Substitutions in a minibinder against a GNAT family acetyltransferase

A lone tryptophan, set among tyrosines and close to a lysine-bearing strand, marks the binding site on this target, a GNAT family acetyltransferase from Desulfuromonadia.

Target sequence: MHSTPRFKTATIDDIPALQDSARRIWHAHYPGIITVEQIDYMLAEGYSSDRIAAEMTKQGVTWLKILDDKEMIGFAAFGPYGEHTVKLHKLYLDVACHGRGIGSAALAEVEQRATADGATAIILNVNKYNYKAIASYERNGYQVADSVVNEIGNGFVMDDYVMKKILIKY

Starting 86-residue minibinder: SSAWMWIIDEEAQKMLYRSRVENSGKLLKLSEKIKDKKAKKEVQKLVKKLGDKEKNSNGERQEAFFKLIDIIFNSPEVKKVFLLLN

Computed backbone of the complex, before any changes:
Amino acid sequence: MHSTPRFKTATIDDIPALQDSARRIWHAHYPGIITVEQIDYMLAEGYSSDRIAAEMTKQGVTWLKILDDKEMIGFAAFGPYGEHTVKLHKLYLDVACHGRGIGSAALAEVEQRATADGATAIILNVNKYNYKAIASYERNGYQVADSVVNEIGNGFVMDDYVMKKILIKY
Amino acid sequence: SSAWMWIIDEEAQKMLYRSRVENSGKLLKLSEKIKDKKAKKEVQKLVKKLGDKEKNSNGERQEAFFKLIDIIFNSPEVKKVFLLLN
């Protein structure tokens, strides 16, 4: 059992490995919630090579590999949101890694990289009824800073919080 | 352990929620297979809230979704039943 994950910025050459990691994690997490056909459809839409490449090369999004030795056990994606703020877009971990402090370690790494890039704040969106995620991020120094209502088609609505952590004190 | 405590993916959550609401009738039928009476009762309550737009607000339905997901991740029996959705 390894106690310390490693973190490396992904490049274009890593896109197939990121897609494989996402596929593995989704097929471990989402069966029983949605169908396997729906998982495969959503992966093809949300993790296409063109989309990830554009995020990396045109939108300034960093994809971060989370490694146990040589094996990718998760990933994160974060990028600029205005001049001094970073947004965490994605954080995923293999099921077997939960309960080992790896989530907090990955979050701290994203925050350190954002700070090194000159950000003074980091934000993320979380549904207001995802109480366990909100509590986890509050324990890591985030607080609710705003509310967003998203219409997501066919009369469905998602009510999100924007949670924010201040990174640099002056 | 609860994987949802760390997962951030705003787009995925929206699509998962829509799918759950759209499939609520199938989920209710599957829930009849749950053997644990306390878990069955709670799951059926939550699934009914997802499907009943006339009696439940958008907020109540969203809350039911996250409570249901938490049960599925923490109950191997409930997860096994809902794997039959495929």

Nothing here is measured in the laboratory: the structures and the effects on binding are all computed. Each mutant is built from, and compared with, the incumbent, the best design so far. Target residues are identified as such; all others belong to the binder.

1. With p.Trp4Met, p.Arg18Lys and p.Glu63Asp, predicted binding is essentially unchanged, and the starting design stays. Position 4 trades packing against target Tyr30 for a backbone hydrogen bond to target Asn130. The shorter Lys18 and Asp63 lose hydrogen bonds to the target's Ile152 backbone and Tyr131, respectively. New packing by Trp6 and Tyr17 may compensate.

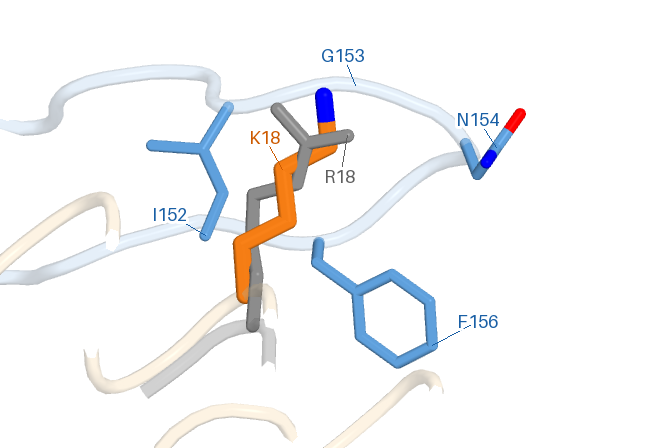
The p.Arg18Lys substitution, old side chain gray and new orange, with target Ile152, Asn154 and Phe156 in blue. The close-ups each come from a single predicted structure, whose polar contacts are dashed; the discussion ignores those that don't recur across predictions.

2. Combining p.Gln62Glu, p.Phe66Ile and p.Phe73Leu sends computed binding sharply down. In helix 3, Gln62 hydrogen-bonds to target Asn127 and Asp159. Glutamate keeps the first bond but sets a negative charge beside that aspartate, a plausible penalty. Ile66 no longer reaches target Met158, while Leu73 keeps its predecessor's partners.

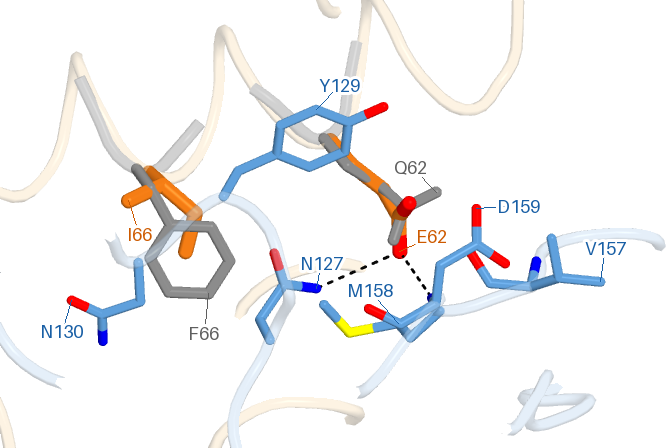
Substitutions p.Gln62Glu and p.Phe66Ile with target Asn127, Met158 and Asp159.

3. The mutant carrying p.Trp6Arg, p.Ile7Lys and p.Leu83Val is expected to be a much weaker binder. In the N-terminal loop, Trp6 lies against target Gly103 and Ser104, and Ile7 against target His29 and Tyr92. Arg6 finds no lasting partner, Lys7 moves to target Leu91, and Ile8 loses its backbone hydrogen bond to that leucine. Flexible cations seem poor replacements for these hydrophobic groups.

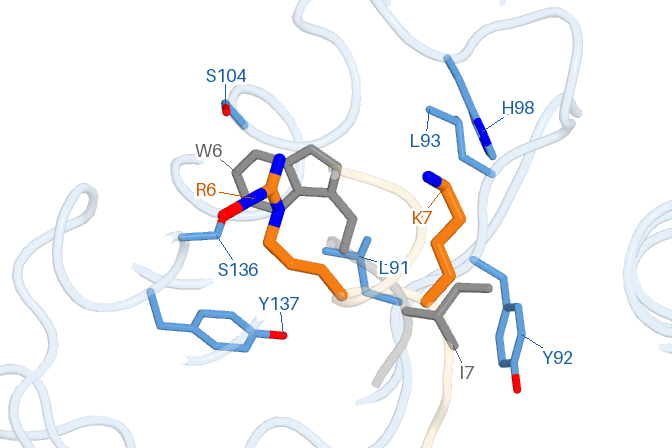
Substitutions p.Trp6Arg and p.Ile7Lys with target Leu91, Tyr92 and Tyr137.

4. Together, p.Ile8Lys, p.Ala12Thr and p.Phe66Ile are predicted to diminish binding greatly. Lys8 preserves the backbone bond to target Leu91 but leaves target Lys90 and Tyr137, and its charge probably sits badly among leucines. Thr12 adds contact with target Tyr30, while Ile66 again gives up target Met158.

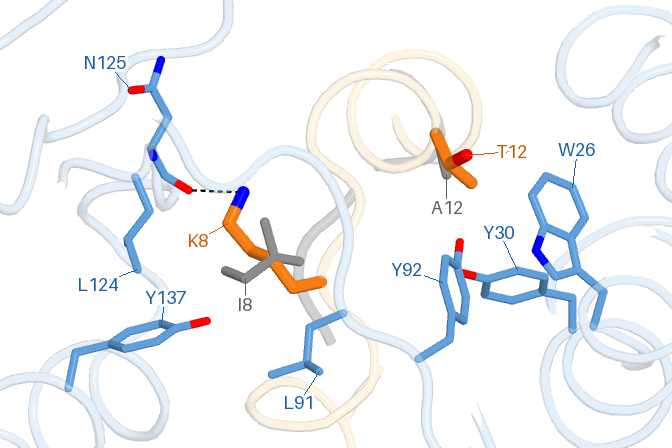
Substitutions p.Ile8Lys and p.Ala12Thr with target Trp26, Leu91 and Leu124.

5. The modelled interaction gets far weaker with p.Asp9Leu, p.Glu22Ser and p.Leu85Asn. Asp9 hydrogen-bonds to target Tyr47 and Tyr92 beside target Lys90, a natural setting for a carboxylate. Leucine cannot make those bonds, and the binder shifts. Positions 22 and 85 also lose their packing, so the cost may be shared.

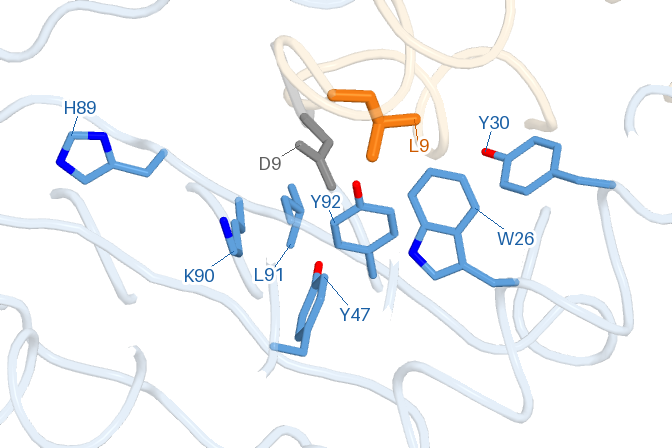
The p.Asp9Leu substitution with target Tyr47, Lys90 and Tyr92.

6. With p.Ala3Gly, p.Met5Gln and p.Leu16Ile, predicted binding is stronger, and this mutant becomes the incumbent. In helix 1, Ile16 retains target Tyr30 and Ile34 and adds target Met42, apparently fitting that hydrophobic patch better. Gly3 and Gln5 only graze the surface, but Trp4 gains a hydrogen bond to target His29, and Trp6 settles against target Ser136 and Tyr137. Either region could supply the gain.

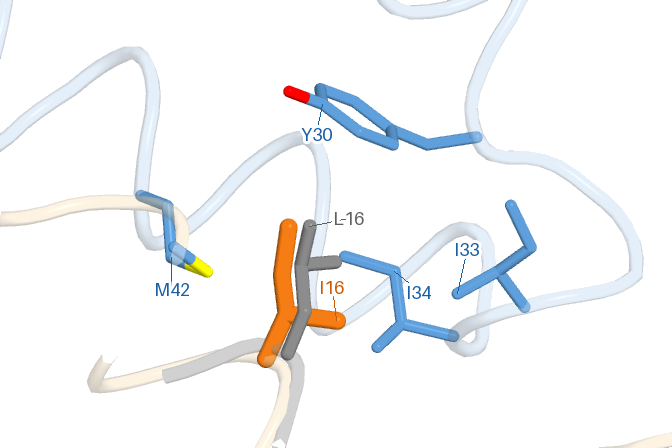
The p.Leu16Ile substitution with target Tyr30, Ile34 and Met42.

7. Introducing p.Gly3Ser, p.Asn58Trp and p.Leu83His brings computed binding down. Trp58 spreads over target Gly155, Phe156 and Val157, Ser3 makes a backbone bond to target His98, and His83 stays on target Pro31. Trp4 loses its bond to target His29, but otherwise the contacts do little to explain the decline.

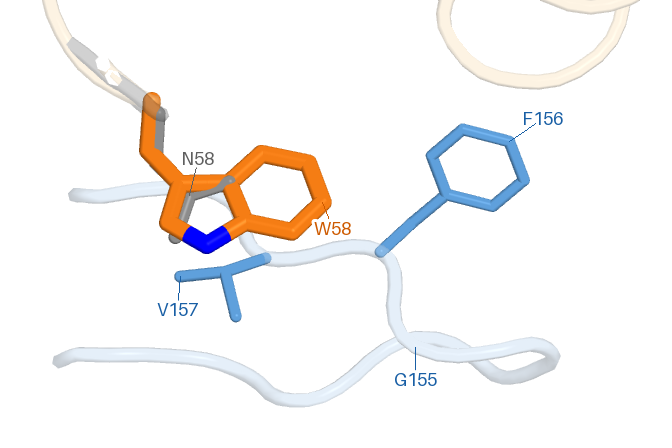
The p.Asn58Trp substitution with target Gly155, Phe156 and Val157.

8. Substitutions p.Trp4Phe, p.Glu10Asn and p.Tyr17Leu make the modelled interaction much weaker. Glu10, at the start of helix 1, forms a salt bridge with target Lys87. Asparagine forfeits it, and hydrogen-bonding to target Asp160 instead of repelling it seems insufficient compensation. Phe4 lacks an indole nitrogen and loses the bond to target His29, while Leu17 leaves target Met158.

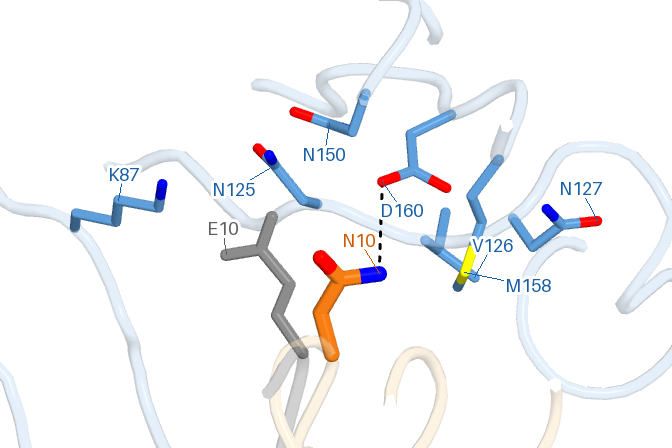
The p.Glu10Asn substitution with target Lys87, Asn125 and Asp160.

9. After p.Trp4Ser, p.Asp9Gln and p.Val21Met, predicted binding is far weaker. Neither Ser4 nor Gln9 holds a stable contact, although Met21 stays on target Phe156. Ile8 loses its backbone bond to target Leu91, and Glu11 switches its salt bridge from the target's Arg51 to its Lys90, suggesting that the loop has slipped.

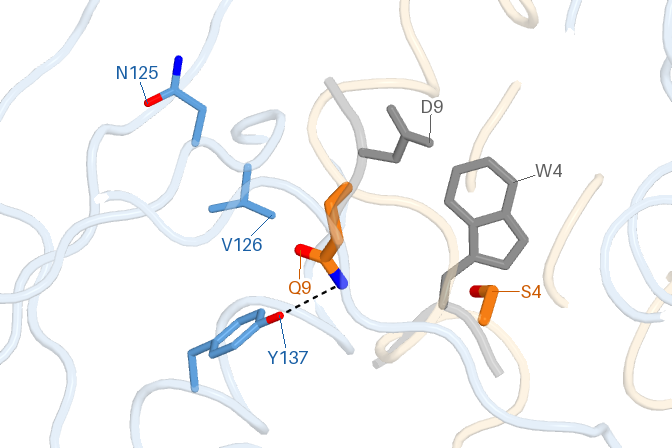
Substitutions p.Asp9Gln and p.Trp4Ser, with the old binder laid onto the new pose, and target Asn125, Val126 and Tyr137.

10. The set p.Ile7Phe, p.Ile8Thr and p.Glu63Met is predicted to diminish binding. Phe7 abandons target His29 and Tyr92, and the smaller, more polar Thr8 loses the backbone bond to target Leu91. Met63 drops the hydrogen bond to target Tyr131. At position 7, shape may matter as well as hydrophobicity.

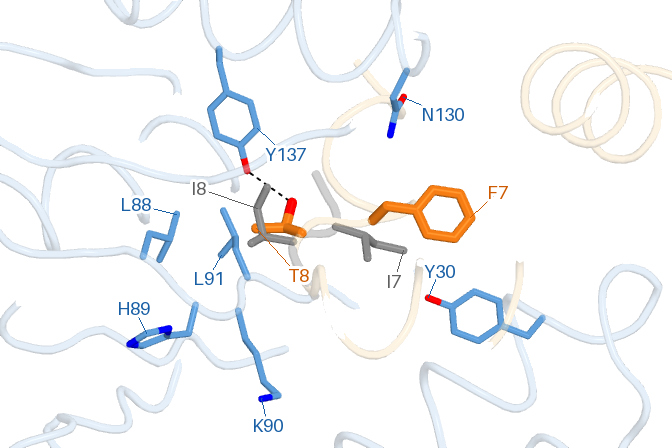
Substitutions p.Ile8Thr and p.Ile7Phe with target Leu91, Asn130 and Tyr137.

11. With p.Glu10Trp, p.Ile16Met and p.Ile72Val, computed binding goes down. Trp10 sacrifices the salt bridge to target Lys87, though packing against target Asn125, Asn150 and Asp160 may soften the loss. Met16 exchanges the target's Met42 for its Trp26, and position 72 remains peripheral.

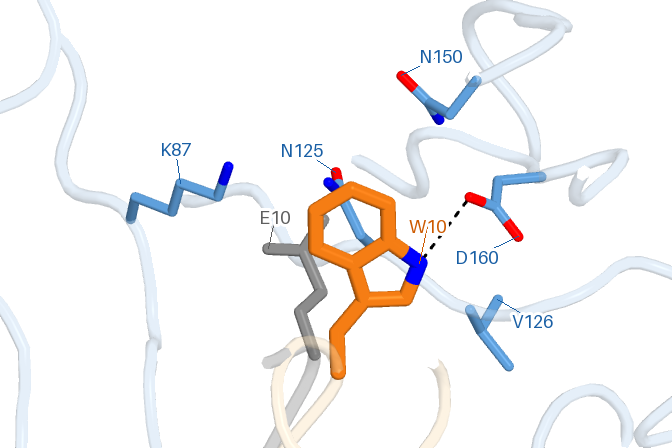
The p.Glu10Trp substitution with target Lys87, Asn150 and Asp160.

12. Making p.Gln5Met, p.Arg20Val and p.Phe82Met leaves the modelled interaction about level, so the incumbent stands. Met5 rests on target Ser136, and Met82 takes over the contact with target Gly32. Val20 still touches target Ile33 without arginine's hydrogen bond to its backbone, which suggests that bond is dispensable.

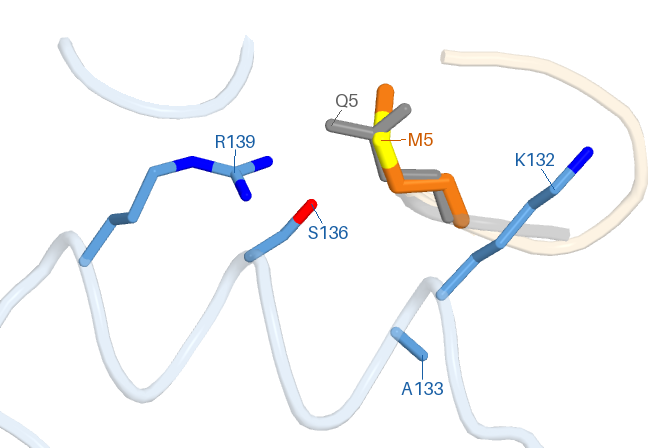
The p.Gln5Met substitution with target Lys132, Ala133 and Ser136.

13. The substitutions p.Arg20Ser, p.Asn58Glu and p.Phe73Asp are predicted to boost binding, and all are carried into a new incumbent. In helix 3, Glu58 adds a hydrogen bond to the backbone of target Val157, and Asp73 replaces aromatic packing with a hydrogen bond to target His29. Ser20 stays against target Ile33. The polar contacts plausibly help, but Trp6 and Ile16 also gain contacts, and no single cause is isolated.

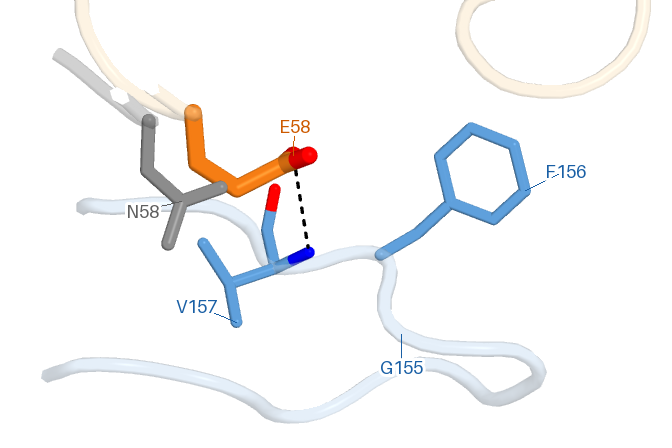
The p.Asn58Glu substitution with target Gly155, Phe156 and Val157.

14. A mutant with p.Trp6Arg, p.Gln62His and p.Leu83Ala is expected to be a weaker binder. Trp6 by now nestles among target Leu93, Gly103, Ser104, Ser136, Tyr137 and Asn140, and arginine again fails to settle there. His62 loses glutamine's hydrogen bonds to target Asn127 and Asp159, and Ala83 falls short of target Pro31.

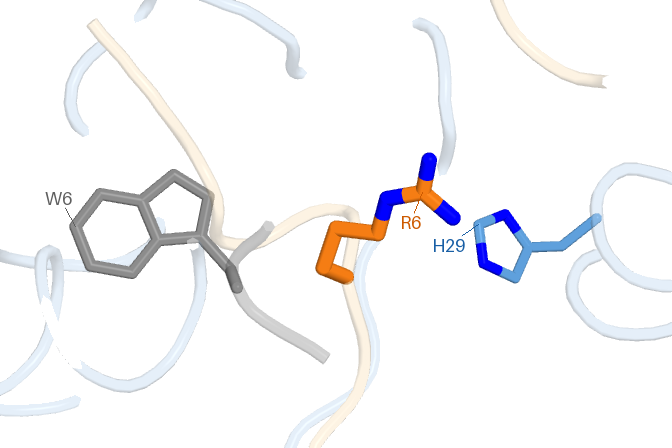
The p.Trp6Arg substitution and target His29, with the old binder laid onto the new pose.

15. On making p.Asp9Asn, p.Glu22Val and p.Phe66Ile, computed binding goes down steeply. Asn9 keeps the bond to target Tyr92 but loses target Tyr47 and Lys90. Since the amide is nearly aspartate's size, this points to a need for the carboxylate. Ile66 keeps its partners here, yet could contribute, as it does appear in earlier large drops.

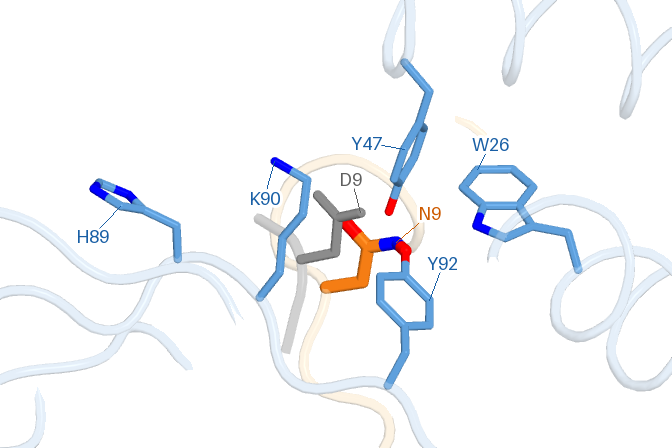
The p.Asp9Asn substitution with target Tyr47, Lys90 and Tyr92.

16. For p.Gln5Met, p.Asp9Arg and p.Gln13Asn, predicted binding is much weaker. Arg9 loses the bonds to the target tyrosines and brings a positive charge up to target Lys90. That likely repulsion, with reduced Trp6 packing, seems to outweigh new contacts from Met5 and Asn13.

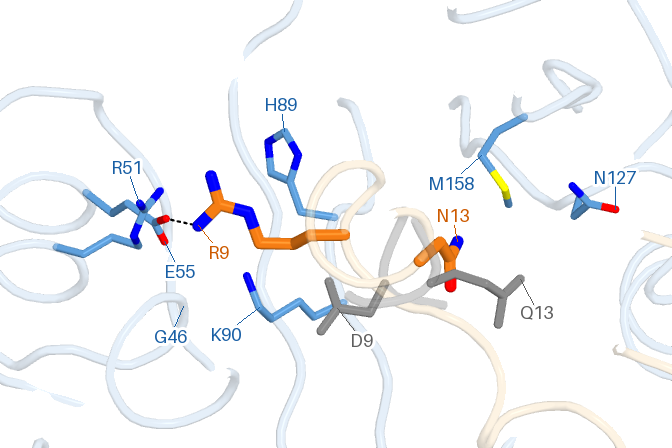
Substitutions p.Asp9Arg and p.Gln13Asn with target Arg51, Lys90 and Met158.

17. With p.Glu10Leu, p.Ala12Gln and p.Arg61Phe, the modelled interaction gets far weaker. Leu10 cannot keep the salt bridge to target Lys87 or the hydrogen bond to target Asn125. Gln12 reaches target Tyr47 and Tyr92, perhaps crowding Asp9, and Trp6 loses part of its seat. Phe61 packs against target Phe156 without rescuing the mutant.

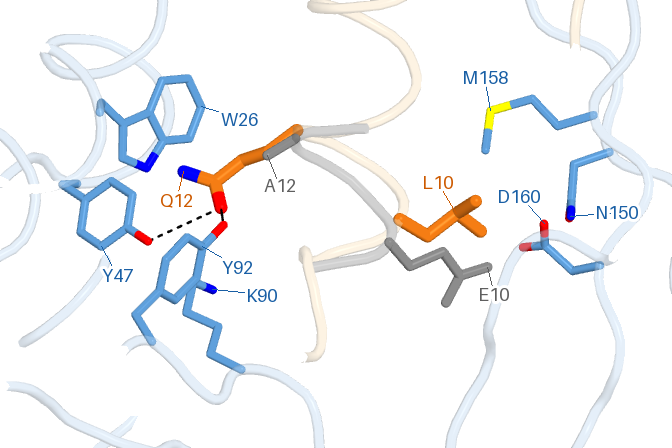
Substitutions p.Glu10Leu and p.Ala12Gln with target Trp26, Tyr47, Tyr92 and Asn150.

18. Combined, p.Ile16Ser, p.Phe66Leu and p.Phe82Trp are predicted to diminish binding severely. Ile16 covers target Trp26, Tyr30, Ile34 and Met42, a patch that small, polar serine only brushes. Leu66 keeps its partners and Trp82 adds target Ile33, so lost hydrophobic packing at position 16 is the likeliest explanation.

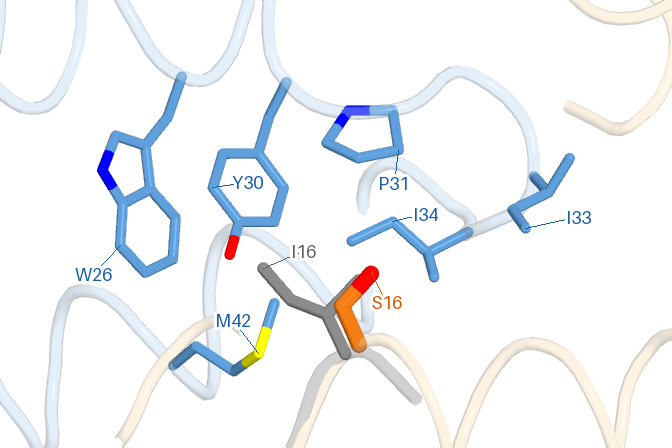
The p.Ile16Ser substitution with target Trp26, Tyr30, Ile34 and Met42.

The best design is mutant 13, which carries p.Ala3Gly, p.Met5Gln, p.Leu16Ile, p.Arg20Ser, p.Asn58Glu and p.Phe73Asp. Its predicted binding is stronger than that of the starting design, and its interface is modelled with confidence.

Final sequence: SSGWQWIIDEEAQKMIYRSSVENSGKLLKLSEKIKDKKAKKEVQKLVKKLGDKEKNSEGERQEAFFKLIDIIDNSPEVKKVFLLLN

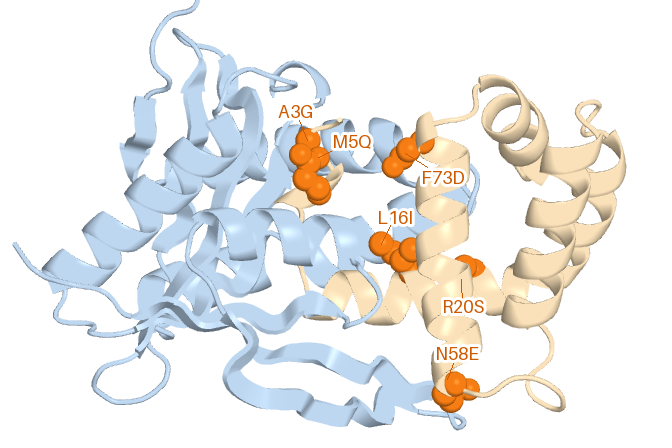
The final complex, target pale blue and binder pale orange, with side chains that differ from the start as orange spheres.

Because substitutions always come in groups, this target's preferences are inferences. The predictions favor a well-seated N-terminal loop: tryptophan at 6, isoleucines at 7 and 8 with backbone pairing to target Leu91, and especially aspartate at 9, facing target Tyr47, Lys90 and Tyr92. In helix 1 they favor glutamate at 10 for target Lys87, probably a small residue at 12, and a branched hydrophobic side chain at 16. In helix 3 they favor neutral glutamine at 62, phenylalanine at 66, and possibly acidic hydrogen-bonding partners at 58 and 73. Positions 5 and 20 look tolerant. They disfavor positive charge at 6 through 9, removal of the carboxylate at 9 or 10, an acid beside target Asp159, and a small polar residue at 16.